The target was RuvA, a subunit of the Holliday junction branch migration complex, from Candidatus Atelocyanobacterium thalassa. The site was a lysine-rich surface where a helix, a loop and an exposed strand edge surrounded a small hydrophobic patch.

Target sequence: MIHYLKGKFVEIVNNTKNRIILVMEVNQIGYELQITSKLAKKISDRKSDQIKVFIHMQIREDCQILYGFIDKLEQEIFRQLVNITGIGAQLSITLLNTLGSEELIKAVCSGDIKTLSKSPGVGKKTAERIILELNSKLLKLMELFEIKAESSFCISSEGILEDIQLTLLSLGYSHKEVNLATTYLQNNKFLLKKIDIEELLRVAITWLSNNSY

Starting nanobody (VHH): QVQLQESGGGLVQAGGSLRLSCAASGGFVSRMAMAWFRQAPGKAREFAAGIEAYDDNTDYEDSVKGRFTISRDNAKNTMYLQMNSLKPEDTAVYYCAADRDAVFVELPLEENYDYWGKGTQVTVSS

A model of the two together, with the target as the first chain:
Amino acid sequence: MIHYLKGKFVEIVNNTKNRIILVMEVNQIGYELQITSKLAKKISDRKSDQIKVFIHMQIREDCQILYGFIDKLEQEIFRQLVNITGIGAQLSITLLNTLGSEELIKAVCSGDIKTLSKSPGVGKKTAERIILELNSKLLKLMELFEIKAESSFCISSEGILEDIQLTLLSLGYSHKEVNLATTYLQNNKFLLKKIDIEELLRVAITWLSNNSY
Amino acid sequence: QVQLQESGGGLVQAGGSLRLSCAASGGFVSRMAMAWFRQAPGKAREFAAGIEAYDDNTDYEDSVKGRFTISRDNAKNTMYLQMNSLKPEDTAVYYCAADRDAVFVELPLEENYDYWGKGTQVTVSS
């Protein structure tokens, strides 16, 4: 598989479908790549003709499509996105163009549907699928690429449950009530992925109110 | 956004060795193309050594090849220039430079680097 190409810049062409096409020459061969807007801007801002572009090759029965990225992080995020059912190469490029690599990772890790939905073609259901499918994979990428996660955006579910327990106890709930509420939250793992502790407390308190007796 | 701070300069006798450090913040040395440039008194700033992003591929100006070694320590987020067999001609202010996006492979091109340190003086006495 082609991991990167080093060669000479030839041209950048925008087509009518908002696709940015780079042509670069490597060993007398002209390669055509669809690229991100960040890569296109970087190339356009510089006078140097010699470039390195990270590649994803999509192989189909009748063609090969090359996608080009500014760095390894952008390349790997793209590879994770295109593996999600219902998310193709064009939507993945749109996500990267709209958010960039770091904001995209932070939004996925924190469950930030609003930020993901800023990308054209990404509605609430698509954003939820991205968060569900990629959360653990992008946490691994953050570790591999040494991206520091903000603790407020990537709090582990174990820590969240402990904070909820302590808060409910301080509000005067019994240990029995606290155990029932945290068991309810544990059985509803979708709630734990929201990472908003105040909302989780509200859900727990409401549930206890409805299930007293 | 990226900030670079050089250290390790000073006075050294000819034939001696010195190691320059470039500590980075706001970016990771493993993901940036980085280089050392130097400026002797009354001369233009010139390339000394460079290292590619994500790779250990390096380039050196001919007069320092075999004597200087560029490297990085990802854990400390720091780039180094090990300078051995120093000559009076190596006397210069040494600057650390970085290209955060790492798209361009021509390491000697000064215009490829967006971020610069303030420089550290190296003086080699005979």
């Amino acid at each position: 598989m082609i991991h990167y190409l080093k060669g000479k810049f030839v041209e950048i062409v925008n087509n009518t479908k908002n696709r940015i096409i780079l042509v670069m020459e490597v060993n007398q061969i002209g390669y055509e790549l669809q690229i991100t807007s960040k890569l296109a801007k970087k190339i356009s801002d510089r006078k140097s003709d010699q470039i390195k572009v990270f590649i994803h090759m999509q192989i189909r029965e009748d063609c090969q499509i090359l996608y080009g990225f500014i760095d390894k992080l952008e390349q790997e995020i793209f590879r994770q996105l295109v593996n999600i059912t219902g998310i193709g190469a064009q939507l993945s490029i749109t996500l990267l163009n709209t958010l960039g690599s770091e904001e995209l990772i932070k939004a996925v890790c924190s469950g930030d549907i609003k930020t993901l939905s800023k990308s054209p073609g990404v509605g609430k259901k698509t954003a939820e699928r991205i968060i569900l499918e990629l959360n653990s994979k992008l946490l691994k990428l953050m570790e591999l690429f040494e991206i520091k996660a903000e603790s407020s955006f990537c709090i582990s579910s174990e820590g969240i449950l402990e904070d909820i327990q302590l808060t409910l106890l301080s509000l005067g709930y019994s240990h029995k009530e606290v155990n029932l509420a945290t068991t309810y939250l544990q059985n509803n793992k979708f709630l734990l992925k929201k990472i908003d502790i105040e909302e989780l407390l509200r859900v727990a308190i409401t549930w206890l109110s409805n299930n007293s007796y | 956004q990226v900030q670079l701070q050089e250290s390790g300069g000073g006075l050294v006798q000819a034939g001696g060795s010195l190691r320059l450090s470039c500590a980075a913040s706001g970016g990771f040395v493993s993901r940036m193309a980085m280089a050392w440039f130097r400026q002797a008194p009354g001369k233009a700033r010139e390339f000394a050594a460079g290292i590619e992003a994500y790779d250990d591929n390096t380039d050196y100006e001919d007069s320092v090849k075999g004597r200087f070694t560029i490297s990085r320590d990802n854990a400390k987020n720091t780039m180094y220039l090990q300078m051995n067999s120093l000559k009076p001609e190596d006397t210069a202010v040494y600057y650390c430079a970085a290209d955060r996006d790492a798209v361009f492979v021509e390491l000697p091109l000064e215009e490829n680097y967006d971020y610069w340190g303030k420089g550290t003086q190296v003086t080699v006495s005979s």

Numbering is sequential along each chain and follows no antibody scheme. All structures were predicted, and each binding outcome came from scoring their interfaces, with nothing measured.

At the start, the binder's CDR3 lay along the strand edge, with V103 and V105 making backbone hydrogen bonds to target K52 and Q50. Binder D99, D101 and D114 formed salt bridges with target K42. CDR2 met target K6, K52, F54 and K72, while CDR1 reached target F145 and E146. Every swap below was in the binder, made on and compared with the best sequence so far, the working design.

## Design 1: CDR3

V103->P with L109->P was predicted to weaken binding. V103 had packed against target L39, K42, I51 and I70, whereas L109 only grazed target S48. The variant could not be placed reliably. Proline lacks an amide hydrogen and might have disturbed the backbone pairing with target K52, though neither swap was tested alone.

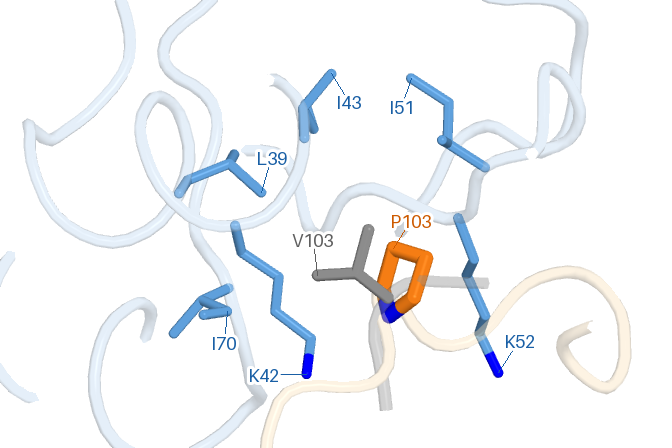
V103->P overlaid on the earlier pose near target L39, I51 and K52, with the old side chain gray, the new one orange and target residues blue. These views use one predicted model apiece and draw its polar contacts as dashes; a bond that most other predictions lack is treated as absent in the text.

## Design 2: CDR2 and CDR3

E52->Q with V103->M was inferior by the score. E52 had formed a salt bridge with target K6, which neutral glutamine could not retain, and methionine may have been too long for valine's niche. With no dependable pose, both explanations remained inferences.

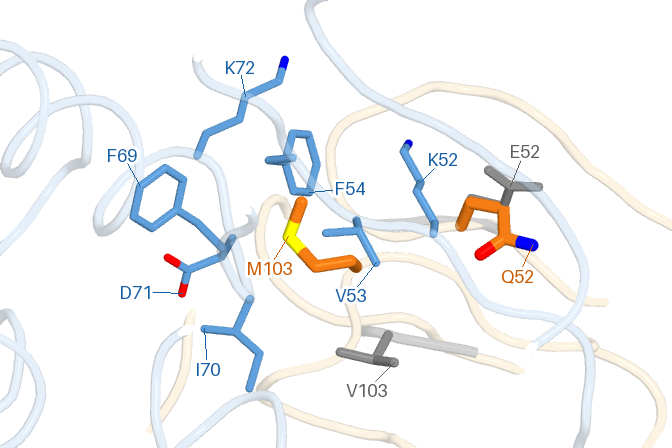
V103->M and E52->Q overlaid on the earlier pose, with target K52, F54 and I70.

## Design 3: CDR3

D101->Y with L109->I gave a large predicted gain. D101 had contacted target K42 and I70; the tyrosine gave up the salt bridge and packed against target K38 and I70. I109 made no steady contact, and binder N112 lost its backbone hydrogen bond to target R46. With other aspartates still serving K42, an aromatic ring was plausibly more useful here than another charge. Both swaps entered the working design.

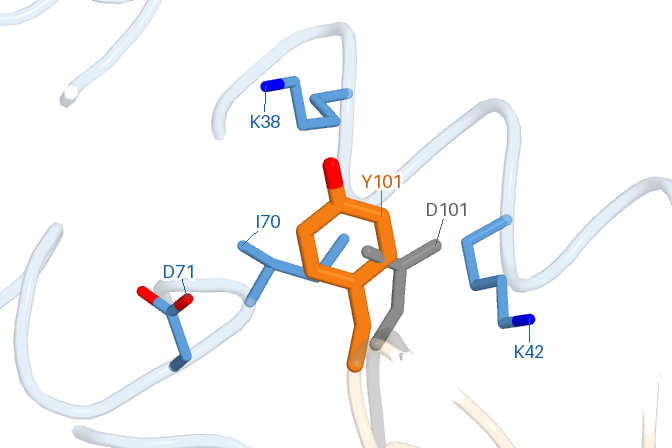
D101->Y with target K38, K42, I70 and D71.

## Design 4: CDR1 and CDR3

F28->H with V105->T was predicted to strengthen binding, and both were kept. At target E146, phenylalanine's packing became a histidine hydrogen bond. Threonine preserved valine's branched shape and its backbone pairing with target Q50, while adding a hydrogen bond to that backbone. Binder Y101 also shifted its packing from target K38 to D71. Either new polar contact could have helped.

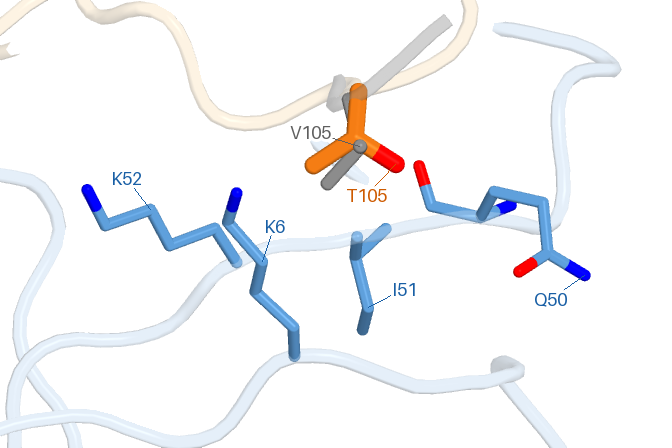
V105->T beside target K6, Q50, I51 and K52.

## Design 5: CDR3

The design carrying D99->I and D114->Y was predicted to bind far more weakly. These aspartates had supplied the remaining salt bridges to target K42. No reliable pose emerged, but leaving that lysine without a countercharge was a likely cost.

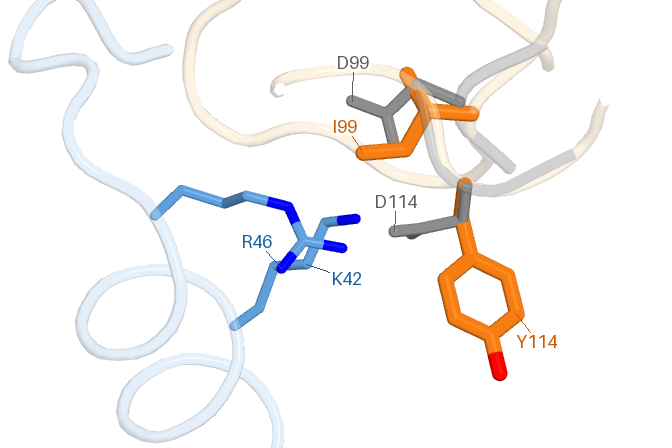
D114->Y and D99->I superposed on the earlier pose, with target K42 and R46.

## Design 6: CDR1 and CDR3

R31->P with D99->Y brought a large predicted loss. R31 had packed against target F145 and hydrogen-bonded to its backbone, while D99 had paired with target K42. Proline lacks arginine's reach and tyrosine lacks aspartate's charge, so either could have mattered; the new geometry was too uncertain to read.

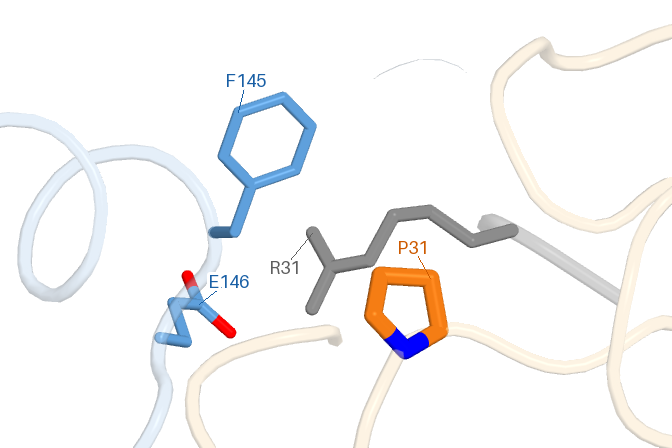
R31->P beside target F145 and E146.

## Design 7: CDR2 and CDR3

Y54->N with V103->N was far inferior by the score. Y54 had rested against target F54 and K72, but N54 only brushed K52. N103 gained hydrogen bonds to target K42 and the backbone of K52 and I70, while losing valine's packing on L39 and I51. Binder D114 also lost its salt bridge. The added hydrogen bonds apparently could not repay these losses.

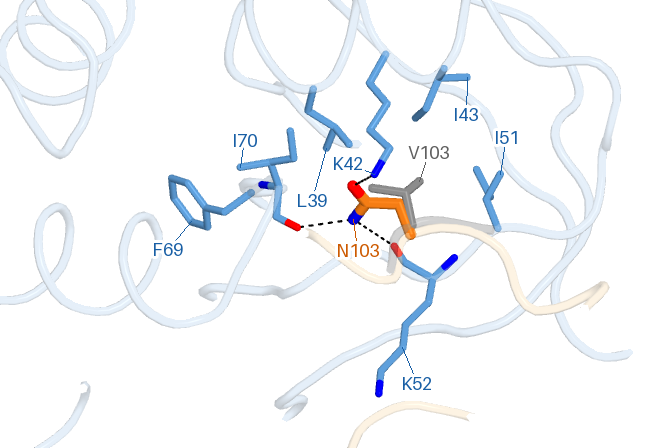
V103->N among target L39, K42, I51, K52 and I70.

## Design 8: CDR3

Y101->V with V103->S was predicted to weaken binding greatly. In the working design, Y101 hydrogen-bonded to target K38 and lay against I70 and D71, while V103 sat in the hydrophobic patch. Both replacements offered less nonpolar surface, a possible cause that the unresolved pose could not confirm.

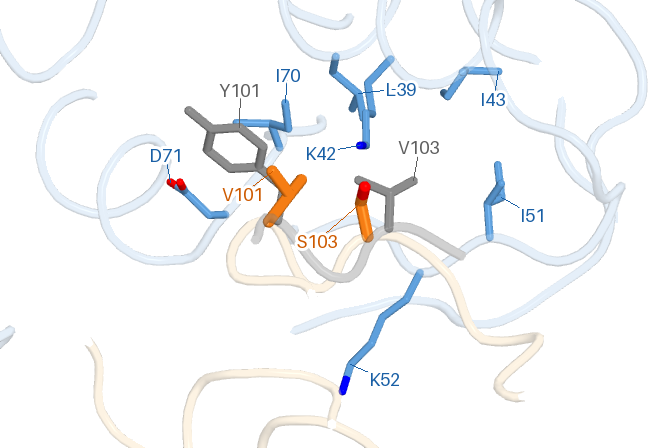
V103->S and Y101->V with target L39, I51, I70 and D71.

## Design 9: CDR2 and CDR3

Pairing Y54->I with D114->Y produced a large predicted loss. It removed both the ring that had packed on target F54 and K72 and a carboxylate that had engaged target K42. The binder had no trustworthy placement, and the two effects could not be separated.

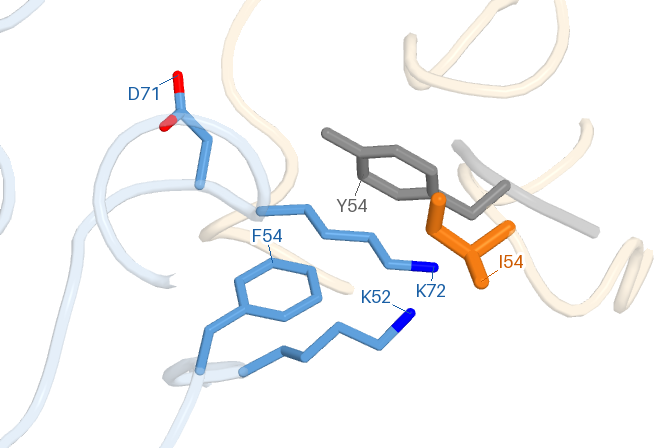
Y54->I near target K52, F54, D71 and K72.

## Design 10: CDR2 and CDR3

With D55->M and V103->G, the nanobody was predicted to bind much more weakly. D55 by then only grazed target K6, whereas V103 packed against target L39, K42 and I51. Glycine would have vacated that space and loosened the loop, making it the likelier culprit, although the model settled on no convincing pose.

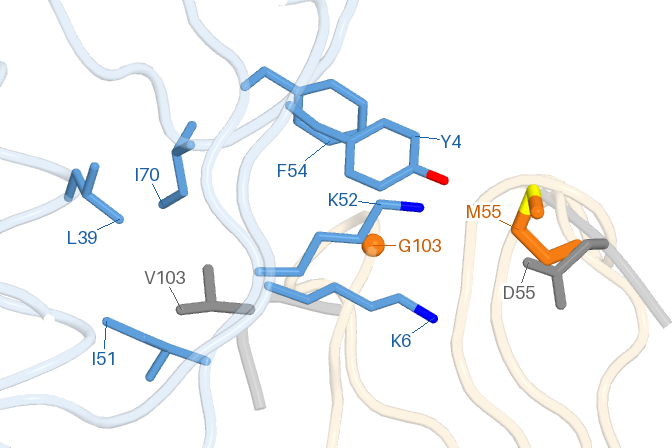
V103->G and D55->M overlaid on the earlier pose, with target K6, L39, I51 and K52.

## Design 11: CDR2 and CDR3

Y54->V with E106->G was far inferior by the score. Valine scarcely reached target K52 and F54 and lost tyrosine's contact with K72. Glycine gave up E106's hydrogen bond to target S48 and its packing on Q50, and neighbouring binder T105 lost its side-chain hold on the strand. Any relief from removing E106's charge near target D49 was apparently outweighed.

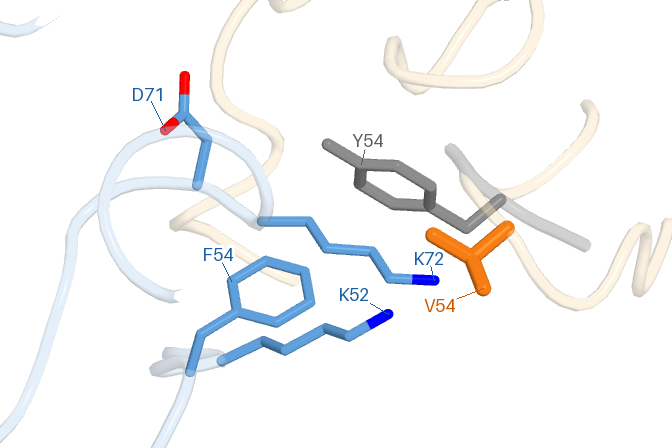
Y54->V with target K52, F54, D71 and K72.

## Design 12: CDR3

D99->G with E111->P was predicted to weaken binding sharply. E111 had no steady target contact at this stage, so the evident sacrifice was D99's salt bridge to target K42. Glycine and proline could also have reshaped CDR3, but there was no reliable pose to inspect.

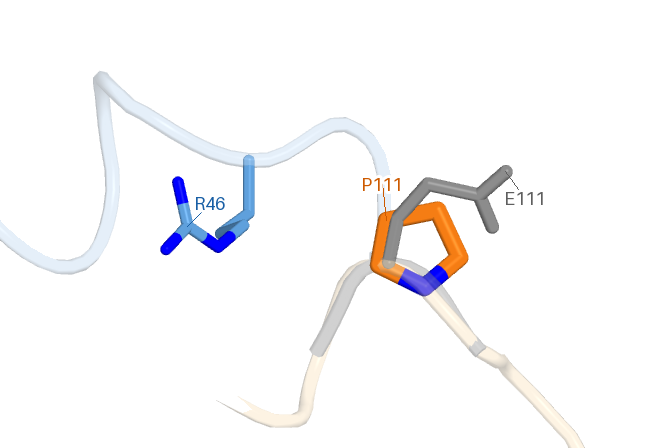
E111->P superposed on the earlier pose beside target R46.

## Design 13: CDR1 and CDR3

H28->F with F104->I gave a large predicted loss. The reversion exchanged the hydrogen bond to target E146 for packing. F104 had spread across target K42, I43, R46, S48 and I51, yet isoleucine held no steady contact. Binder V103 also lost target L39, and binder T105 its backbone pairing with Q50. Despite gains elsewhere, including a salt bridge from binder D55 to target K52, this suggested that the ring at 104 had helped seat the loop.

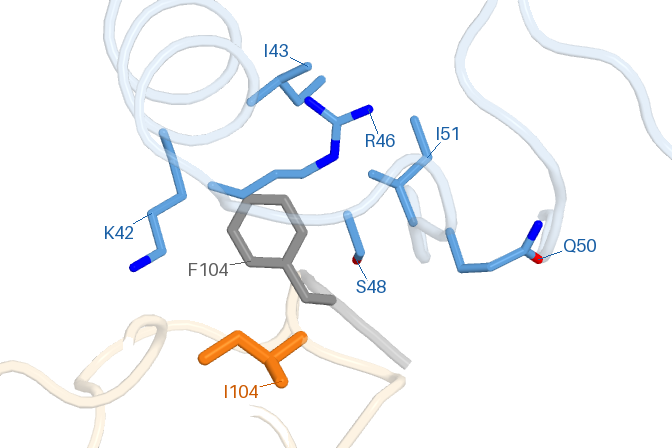
F104->I among target K42, I43, R46, S48 and I51.

## Design 14: CDR3

The design with P108->H and N112->H was predicted to bind more tightly and became the working design. N112 had only skimmed target K42 and S48; H112 packed against target R46 and K47 and hydrogen-bonded to the K47 backbone. Binder I109 also reached K47, binder R31 bonded to the backbone of target L144, and binder E106 no longer sat close to target D49. Position 108 made no steady contact before or after, although removing proline might have helped the loop adjust.

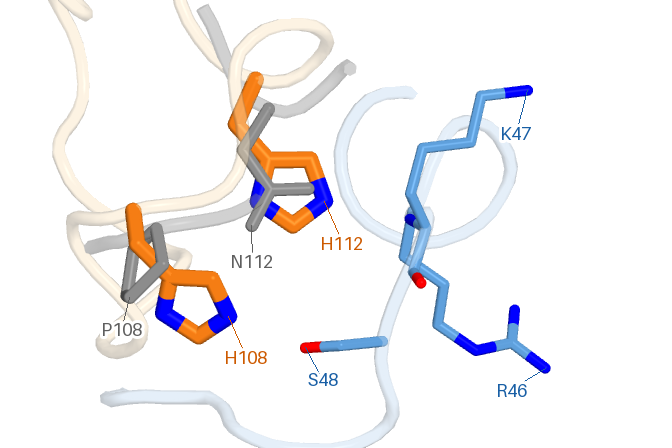
N112->H and P108->H with target R46, K47 and S48.

## Design 15: CDR3

Y101->W with F104->E was far inferior by the score. Y101 had packed against target K38, K42, I70 and D71, and F104 against target K42, I43, R46 and I51. The new contacts could not be assigned. Glutamate probably suited the isoleucines poorly despite the nearby positive charges, and tryptophan's own effect remained unknown.

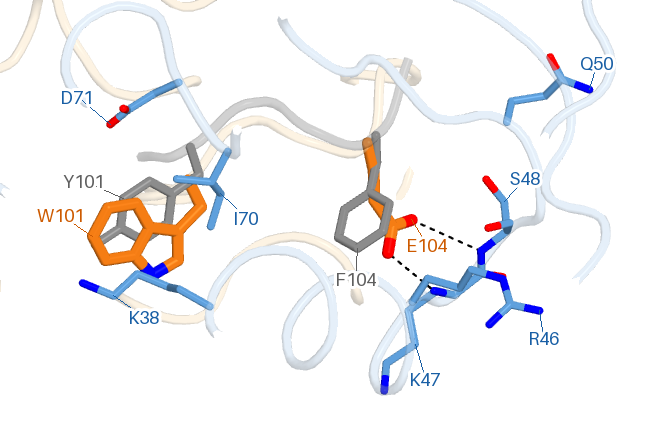
F104->E and Y101->W with target K38, R46, S48, I70 and D71.

## Design 16: CDR3

F104->D with E111->W was predicted to weaken binding greatly. A short carboxylate was unlikely to replace F104's packing on target I43, I51 and the long side chains of K42 and R46. E111 had by now settled against target K47, so tryptophan may have added a cost. No credible pose was available to distinguish them.

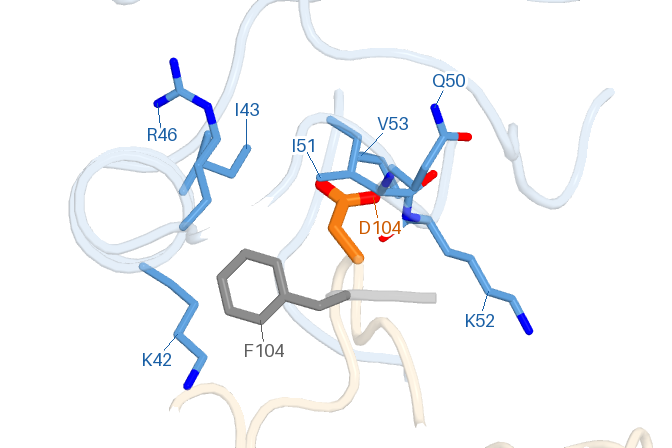
F104->D overlaid on the earlier pose among target K42, I43, R46 and I51.

## Design 17: CDR2 and CDR3

Y54->E with D99->N led to a predicted loss. Glutamate kept the contact with target K72 but lost F54, and asparagine reduced the salt bridge with target K42 to a hydrogen bond. Binder F104 also came away from target I43 and I51, although binder V103 gained target I70. Lost packing and lost charge could both have contributed.

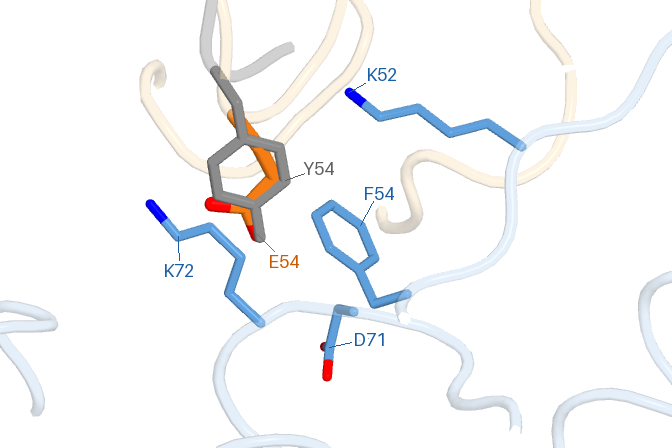
Y54->E near target K52, F54, D71 and K72.

## Design 18: CDR2 and CDR3

A53->P with D99->N was inferior by the score. A53 had made only glancing contact with target K52, and proline made no steady contact. N99 again hydrogen-bonded to target K42, and binder F104 again lost target I51. The repetition suggested that the charge at 99 mattered, without excluding an effect of proline.

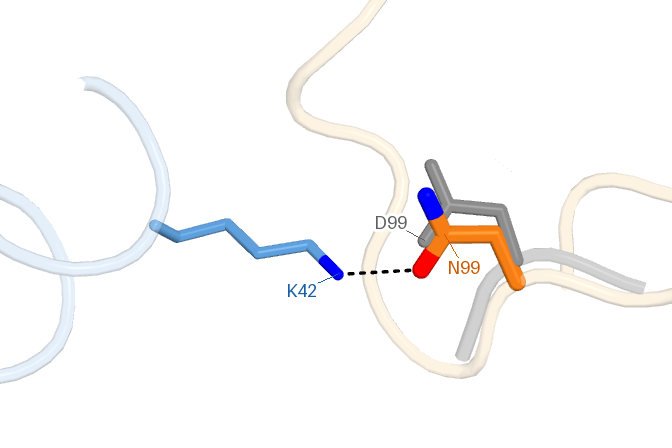
D99->N beside target K42.

## The final design and what the site favored

Design 14 was the best overall, carrying F28->H, D101->Y, V105->T, P108->H, L109->I and N112->H. It was predicted to bind far more tightly than the start. Its interface, modelled with moderate confidence, also included a salt bridge from binder R100 to target E102.

Final sequence: QVQLQESGGGLVQAGGSLRLSCAASGGHVSRMAMAWFRQAPGKAREFAAGIEAYDDNTDYEDSVKGRFTISRDNAKNTMYLQMNSLKPEDTAVYYCAADRYAVFTELHIEEHYDYWGKGTQVTVSS

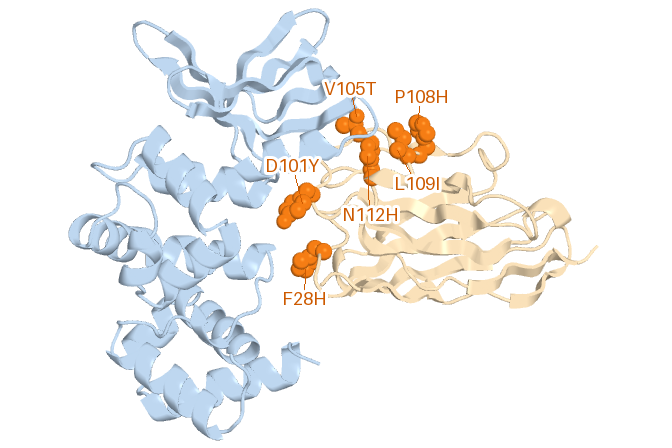
The whole final complex, with the target pale blue, the binder pale orange and side chains that differ from the start as orange spheres.

Because swaps always came in pairs, preferences at single positions remained inferences. The predictions favored a CDR3 paired with the target's strand edge, with a compact hydrophobic valine at 103, an aromatic ring at 104 and threonine at 105. Around that core they favored aspartates at 99 and 114 for target K42, tyrosine at 101 against target I70, and tyrosine at 54 against target F54 and K72. At the rim, histidines at 28 and 112 offered both packing and hydrogen bonds, while binder R31, E52 and E106 kept their polar roles.

The predictions argued against neutralizing 99 or 114, removing the rings at 54 or 104, or making 103 polar, longer, glycine or proline. Although the site was rich in lysines, they favored acidic residues in particular places, around a core that stayed hydrophobic.